Biochemist: A loop cysteine, just after an arginine and a glycine, marks the site on our target, a bacterial ribbon-helix-helix CopG domain-containing protein.

The target sequence is: MQVTLYYNDEDQYLLELVDELAERERKSRSAVIMCILEEHFERGKRLGEILVDMRAITPQDVQEALVEQSSSSGNGPRRLGEILVARGCVRDETVRRALVVQGRYCRG

The starting nanobody is: QLQLVESGGGLVQAGGSMRLSCAASGSDDDYSNGWHRQAPGKQRELVAAINDGGTYYDDSVKGRFTISRDNTKNTVYLQMNSLKVEDTAVYYCARRSYSYIPKIYWGQGTQVTVSS

Predicted structure:
């Protein structure tokens, strides 16, 4: 999949900075740009919010799973991702991907 | 085109048993399978689900209901035992896609009425 970016002379320095970061981290230009976008949109977000952004689940799915999580008794702690998988909302592999995204940008 | 057909509903006395069936035809896309119910004046609620990760049951039906599937018939079952009057509802089978934008396919619904 491919997109074209249009920019003017005042913006060219941003692409130069992207290219410098790409060389330093041994990544492609596209990989650096996508990392910057991902950080901008996903920094500080909870797992459920990331899964909604990914279009894997709906906000209602998150709300219902949170209600179930808070009302669990005697079964021990259940993570939101496990509840969402059990309810059939999302695959385990998609939850793992969202957890990786969350972990990259989790504020200390 | 995915089509879902429920069968097995009807009238049953409290304490009785009933088995619902949901036969699917059409696409072999990857779906999670579920049974929902809607009692009069209430929102439709998830009762049970079955997927590759296992089974799920709402607390109100645990120990009484069992979801299962027969992949050779592309059919999902809900065995309902020890039925209570509060189980009275229209029961819907559902398949939910794991696609980029989730889509849920519903059956037509089958009435289950539990009399005391």
């Amino acid at each position: 999949m491919q997109v074209t970016l249009y920019y003017n002379d005042e913006d060219q320095y941003l692409l130069e900075l992207v290219d410098e970061l790409a060389e330093r981290e041994r990544k492609s230009r596209s990989a650096v740009i996508m990392c910057i976008l991902e950080e901008h949109f996903e920094r500080g977000k909870r797992l459920g919010e990331i899964l909604v952004d990914m279009r894997a689940i709906t906000p209602q799915d998150v709300q219902e799973a949170l209600v179930e999580q808070s009302s669990s008794s005697g079964n021990g702690p259940r993570r939101l991702g496990e509840i969402l998988v059990a309810r059939g909302c999302v695959r385990d592999e998609t939850v793992r991907r969202a957890l990786v995204v969350q972990g990259r940008y989790c504020r200390g | 085109q995915l089509q879902l057909v429920e069968s097995g509903g009807g009238l049953v006395q409290a304490g009785g048993s009933m088995r619902l069936s949901c036969a699917a035809s059409g696409s072999d896309d990857d779906y999670s399978n579920g049974w929902h119910r809607q009692a009069p004046g209430k929102q439709r609620e998830l009762v049970a689900a079955i997927n590759d990760g296992g089974t799920y049951y709402d607390d109100s039906v645990k120990g009484r209901f069992t979801i299962s599937r027969d992949n050779t018939k592309n059919t999902v079952y809900l065995q309902m035992n020890s039925l209570k009057v509060e189980d009275t509802a229209v029961y819907y089978c559902a398949r939910r896609s794991y696609s980029y934008i989730p889509k849920i396919y519903w059956g037509q619904g089958t009435q289950v009425t539990v009399s005391s």

Structural biologist: All the structures and binding outcomes we discuss are computed, and none is measured. Residues are numbered sequentially along each chain, without an antibody scheme.

Biochemist: What does Tyr56Lys do in the binder's CDR2?

Structural biologist: The modelled interface deteriorates. An aromatic ring gives way to a flexible cation, but neither design docks convincingly, so contacts cannot explain the result. The starting design stays the parent until a variant improves on it.

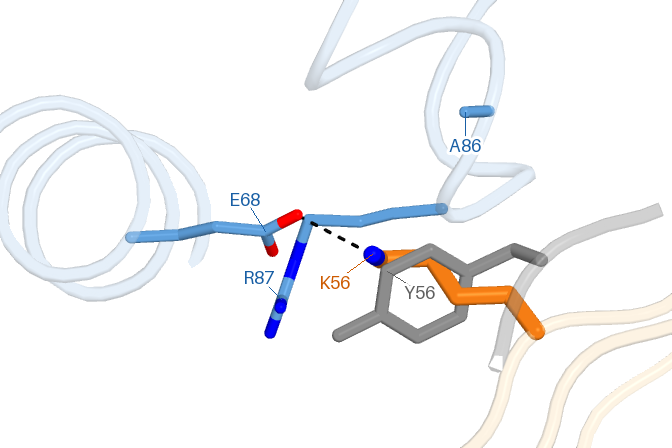
Tyr56Lys, with the old side chain gray, the new one orange, and target Glu68, Ala86 and Arg87 blue. The close-ups each come from a single predicted structure, whose polar contacts are dashed; a bond that most other predictions lack is treated as absent in the text.

Biochemist: And Tyr100Leu with Pro102Leu, in CDR3?

Structural biologist: The modelled interface improves, making this the parent. A defined pose appears, with Leu102 resting against target Ala56 and Ile57 and forming a backbone-to-backbone hydrogen bond with target Arg55. Leu100 has no consistent partner. Replacing proline frees a backbone NH, which may help, though the substitutions come together.

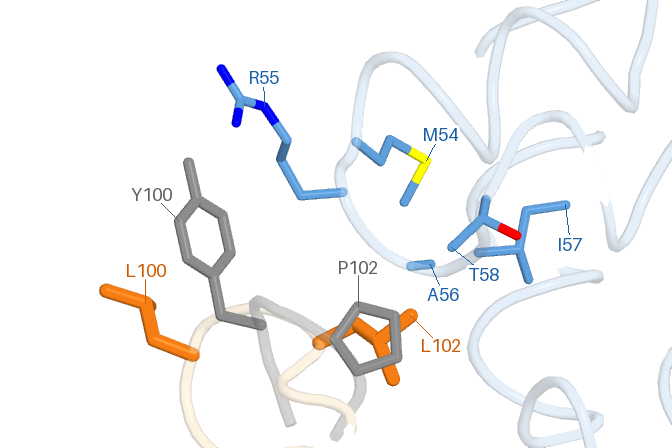
Pro102Leu and Tyr100Leu with target Met54 through Thr58.

Biochemist: What about Arg96Asn, also in CDR3?

Structural biologist: It makes the modelled interface deteriorate sharply. Arg96 forms a salt bridge with target Asp61, lies against target Cys89 and hydrogen-bonds to that cysteine's backbone. Asparagine presumably lacks the reach and charge for this, and no reliable pose remains.

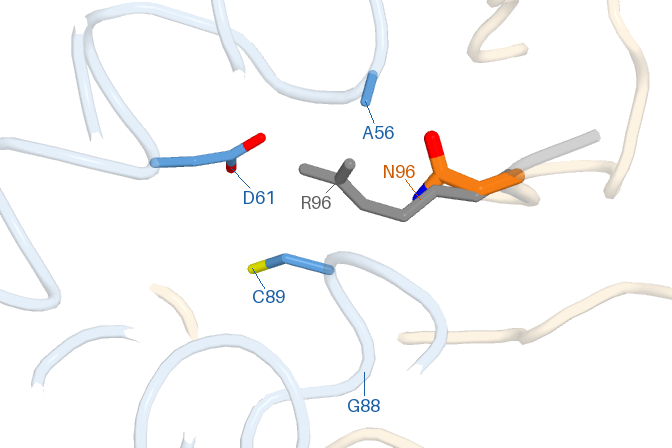
Arg96Asn overlaid on the parent's pose, with target Asp61 and Cys89.

Biochemist: And Arg96Thr?

Structural biologist: Again the modelled interface deteriorates greatly, and docking becomes uncertain. Short, neutral threonine probably cannot link target Asp61 and Cys89 either.

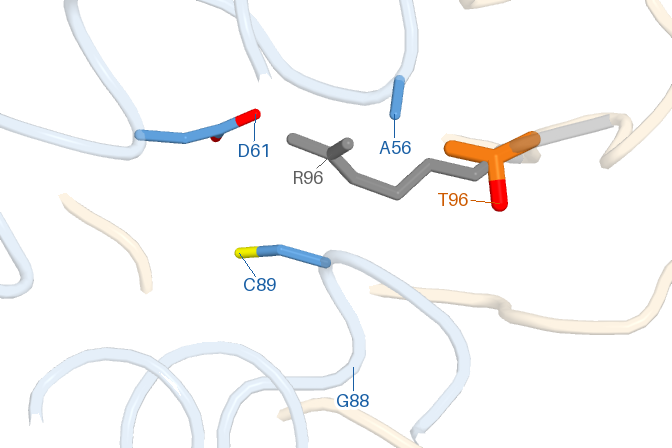
Arg96Thr overlaid on the parent's pose, with target Asp61 and Cys89.

Biochemist: How do Tyr31Trp and Ser32Tyr in CDR1 fare with Tyr98Asn in CDR3?

Structural biologist: The modelled interface deteriorates severely, leaving no dependable pose. In the parent, Ser32 hydrogen-bonds to the backbone of target Gly88, Tyr98 grazes target Arg91, and Tyr31 has no regular contact. A ring at 32 might crowd the target loop, but no substitution is isolated.

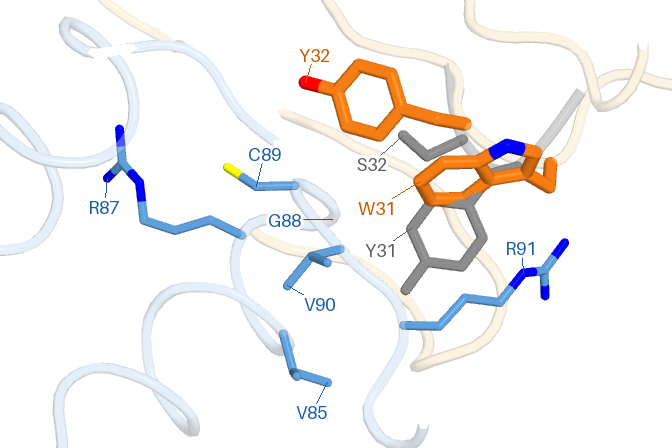
Tyr31Trp and Ser32Tyr overlaid on the parent's pose, with target Arg87 through Arg91.

Biochemist: What happens with Leu102Tyr?

Structural biologist: The modelled interface deteriorates. Leucine's contacts along target Arg55 to Ile57 give way to an uncertain placement. Perhaps a large ring with a polar tip fits that small nonpolar patch poorly.

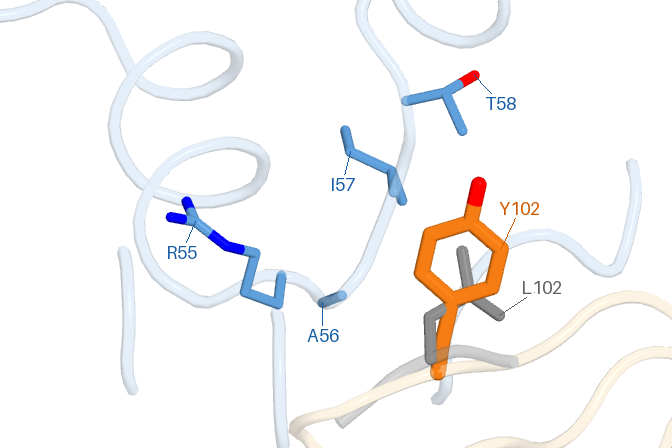
Leu102Tyr with target Arg55 through Thr58.

Biochemist: And Asn33Ser in CDR1 with Leu102Pro?

Structural biologist: With that pair the modelled interface deteriorates, and the pose is unresolved. Asn33 has no lasting contact to lose, while proline cannot donate a backbone hydrogen bond to target Arg55. That makes position 102 the likelier cause, without proving it.

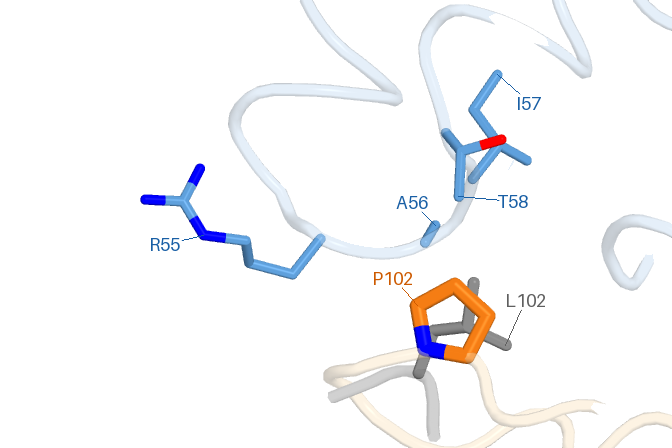
Leu102Pro with target Arg55 through Thr58.

Biochemist: What about Ser32Tyr with Leu102Glu?

Structural biologist: There is a large deterioration in the modelled interface, with no credible docking. The serine hydroxyl near target Gly88 goes, and a charge replaces the hydrocarbon against target Ala56 and Ile57. Either could be costly.

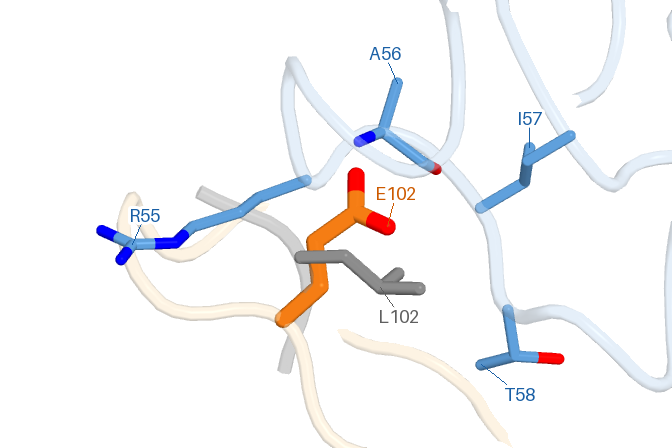
Leu102Glu with target Arg55 through Thr58.

Biochemist: And Leu102Phe?

Structural biologist: The modelled interface deteriorates, though a pose survives. Phenylalanine lies against target Arg55, Ala56 and Thr58, but loses the Ile57 contact and the backbone hydrogen bond. Shape seems to matter alongside hydrophobicity.

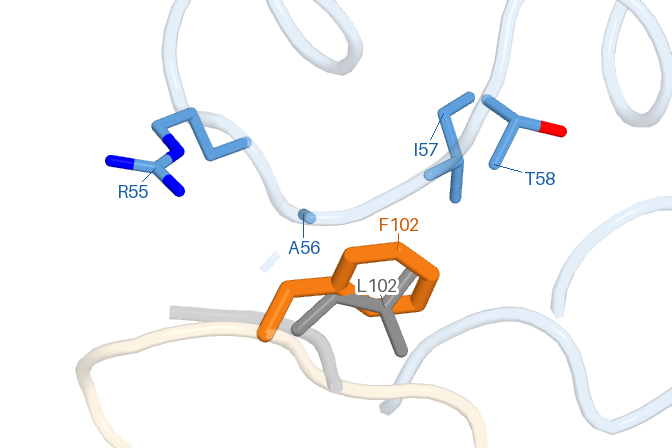
Leu102Phe with target Arg55 through Thr58.

Biochemist: What does Ile101Pro do next door?

Structural biologist: It improves the modelled interface and is carried forward. Proline touches target Arg55 as isoleucine does, and binder Leu100 now settles against target Ala56. The ring may hold CDR3 in a suitable bend.

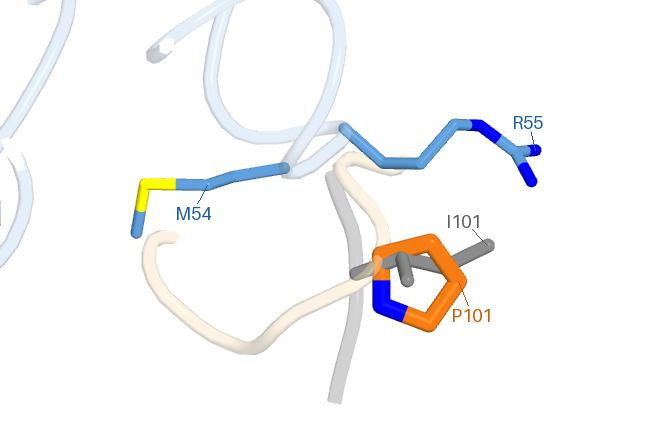
Ile101Pro with target Met54 and Arg55.

Biochemist: How about Ala49Gln in CDR2, with Leu102Val and Ile104Tyr in CDR3?

Structural biologist: The modelled interface deteriorates. Ala49 only brushes target Arg87, whereas glutamine packs against it and Gly88. Ile104 skims target Thr58, whereas tyrosine rests on it and hydrogen-bonds to target Asp61. Valine keeps leucine's contacts, so the contacts do not explain the decline.

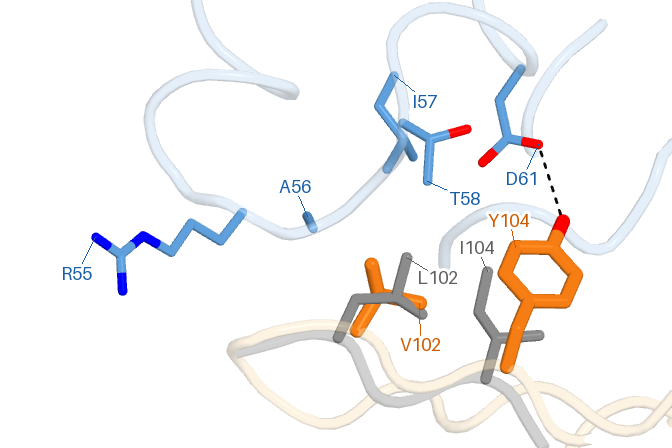
Leu102Val and Ile104Tyr with target Arg55 through Thr58 and Asp61.

Biochemist: And Asp28Ile and Asn33Asp in CDR1, with Gly53Asp in CDR2?

Structural biologist: The modelled interface improves, and all three enter the parent. Asp53 forms a salt bridge with target Arg91, where glycine has no stable contact. Positions 28 and 33 lack consistent partners before and after. The charge pairing is a plausible contributor, but it is not tested alone.

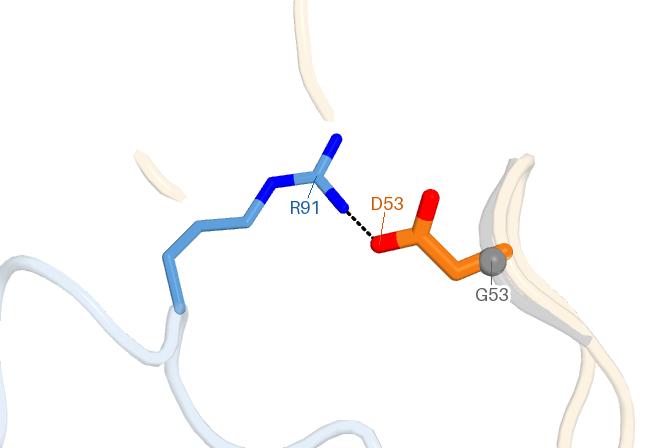
Gly53Asp with target Arg91.

Biochemist: What comes of Pro101Tyr?

Structural biologist: The modelled interface deteriorates. Tyrosine loses proline's contact with target Arg55, Leu100 leaves target Ala56, and Arg96 loses its hydrogen bond to target Cys89. Such scattered losses suggest that proline organizes the loop.

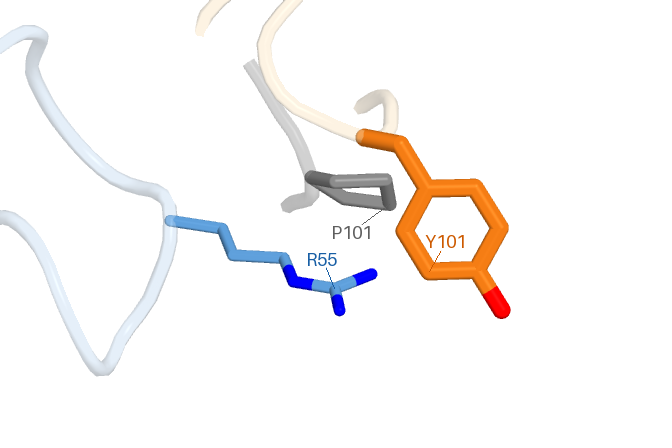
Pro101Tyr with target Arg55.

Biochemist: And Arg96Tyr?

Structural biologist: The modelled interface deteriorates steeply, with no trustworthy pose. Tyrosine is large but cannot form the salt bridge to target Asp61, so bulk apparently does not replace arginine's charged tip.

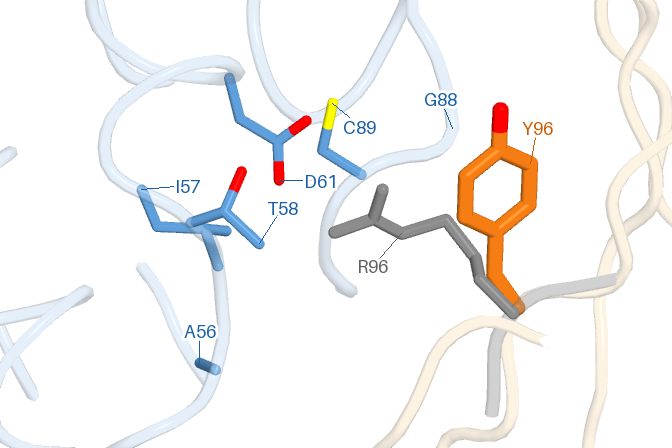
Arg96Tyr overlaid on the parent's pose, with target Asp61 and Cys89.

Biochemist: How does Leu100Asp fare?

Structural biologist: Here the modelled interface deteriorates. Aspartate gives up leucine's contact with target Ala56, and Pro101 shifts there from target Arg55. Binder Arg96 and Tyr98 lose their hydrogen bonds to the target backbone at Cys89 and Gly88, respectively. A nonpolar residue at 100 may help seat CDR3.

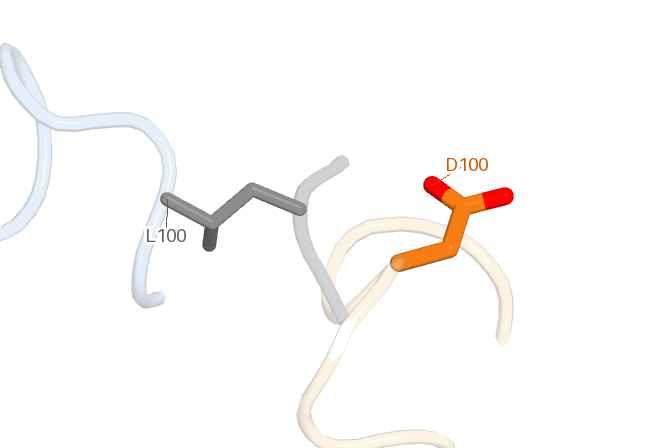
Leu100Asp, with the parent overlaid on the variant's pose and no target residue close enough to draw.

Biochemist: What if Leu100Asp comes with Ile28Asp and Asp53Gly?

Structural biologist: Then the modelled interface deteriorates greatly. Position 100 again leaves target Ala56, the bridge from 53 to target Arg91 disappears, and binder Ser32, Arg96 and Tyr98 all lose hydrogen bonds to the target backbone. New packing of Pro101 on target Ala56 and Leu102 on target Thr58 does not compensate. The two reversions appear to add harm, though 28 still has no steady contact.

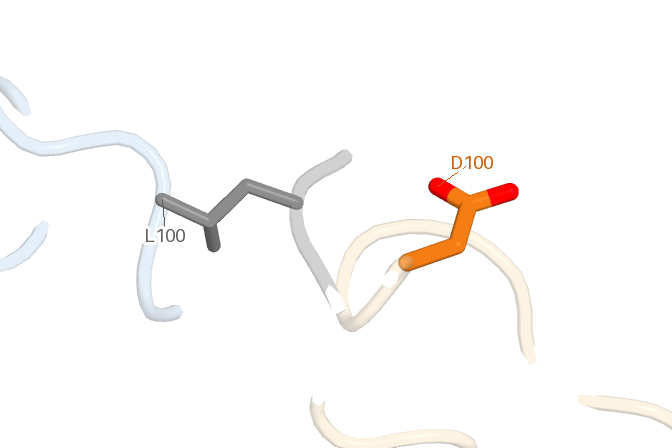
Leu100Asp in the triple variant, with the parent overlaid on the new pose and no target residue close enough to draw.

Biochemist: And Leu102Ile with Ile104Arg?

Structural biologist: The modelled interface deteriorates. Isoleucine keeps leucine's contacts with target Arg55 through Ile57, and position 104 still only grazes target Thr58. The contacts offer no explanation.

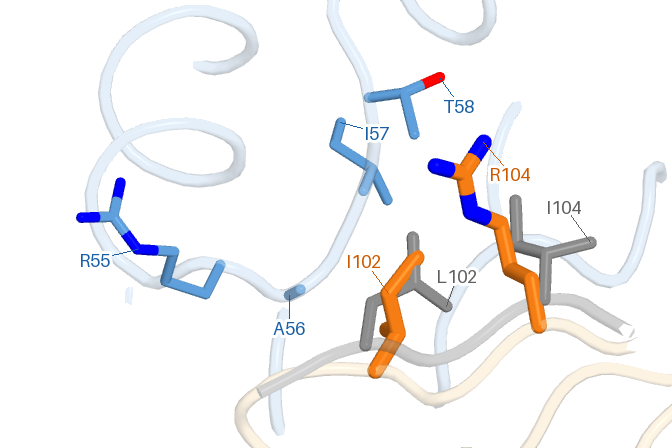
Leu102Ile and Ile104Arg with target Arg55 through Thr58.

Biochemist: What about Asp30Glu in CDR1?

Structural biologist: The modelled interface is essentially unchanged, so the parent stays. Either acid pairs with target Arg91. Binder Asp53 loses its own bridge to that arginine and Tyr98 its packing on target Cys89, suggesting neither contact is indispensable.

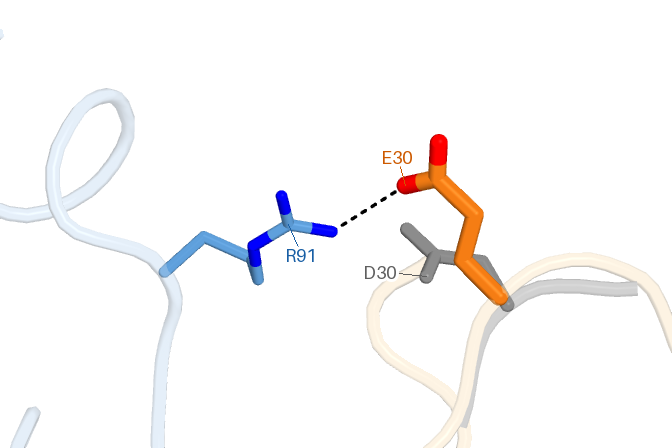
Asp30Glu with target Arg91.

Biochemist: Which design is best overall?

Structural biologist: The one carrying Asp28Ile, Asn33Asp, Gly53Asp, Tyr100Leu, Ile101Pro and Pro102Leu. Its modelled interface improves greatly on the start, though confidence in it is moderate.

Its sequence is: QLQLVESGGGLVQAGGSMRLSCAASGSIDDYSDGWHRQAPGKQRELVAAINDDGTYYDDSVKGRFTISRDNTKNTVYLQMNSLKVEDTAVYYCARRSYSLPLKIYWGQGTQVTVSS

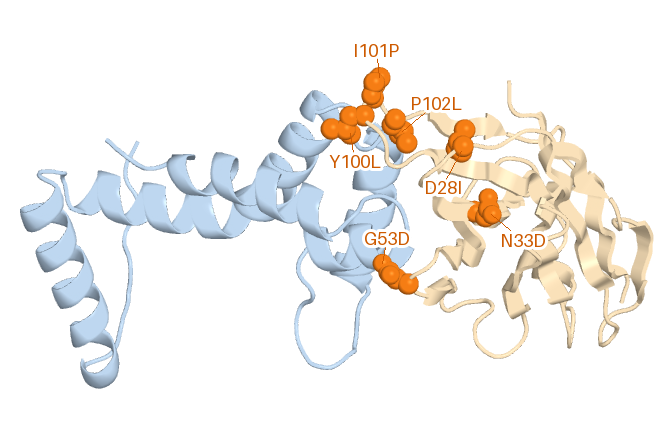
The final complex, with the target pale blue, the binder pale orange and side chains that differ from the start as orange spheres.

Biochemist: So what does this target want from a binder?

Structural biologist: The predictions favor arginine at binder position 96, linking target Asp61 and Cys89, and a nonpolar Leu100, Pro101, Leu102 stretch along target Arg55 to Ile57. They favor acidic side chains near target Arg91, here at 30 and 53, with either acid serving at 30. Binder Ser32 and Tyr98 hydrogen-bond to the backbone of target Gly88, and Tyr98 also lies along that loop.

Binder Tyr56 hydrogen-bonds to target Glu68 and Arg87 and packs against both and Ala86. In the framework, Leu46 meets target Arg87 and the Arg44 backbone hydrogen-bonds to target Gln60, though neither position is varied.

The predictions disfavor replacing Arg96, and placing lysine at 56, aspartate at 100, tyrosine at 101 or an aromatic ring at 102. Tyrosine at 32 and proline or glutamate at 102 also look unfavorable, although that evidence comes only from combined substitutions.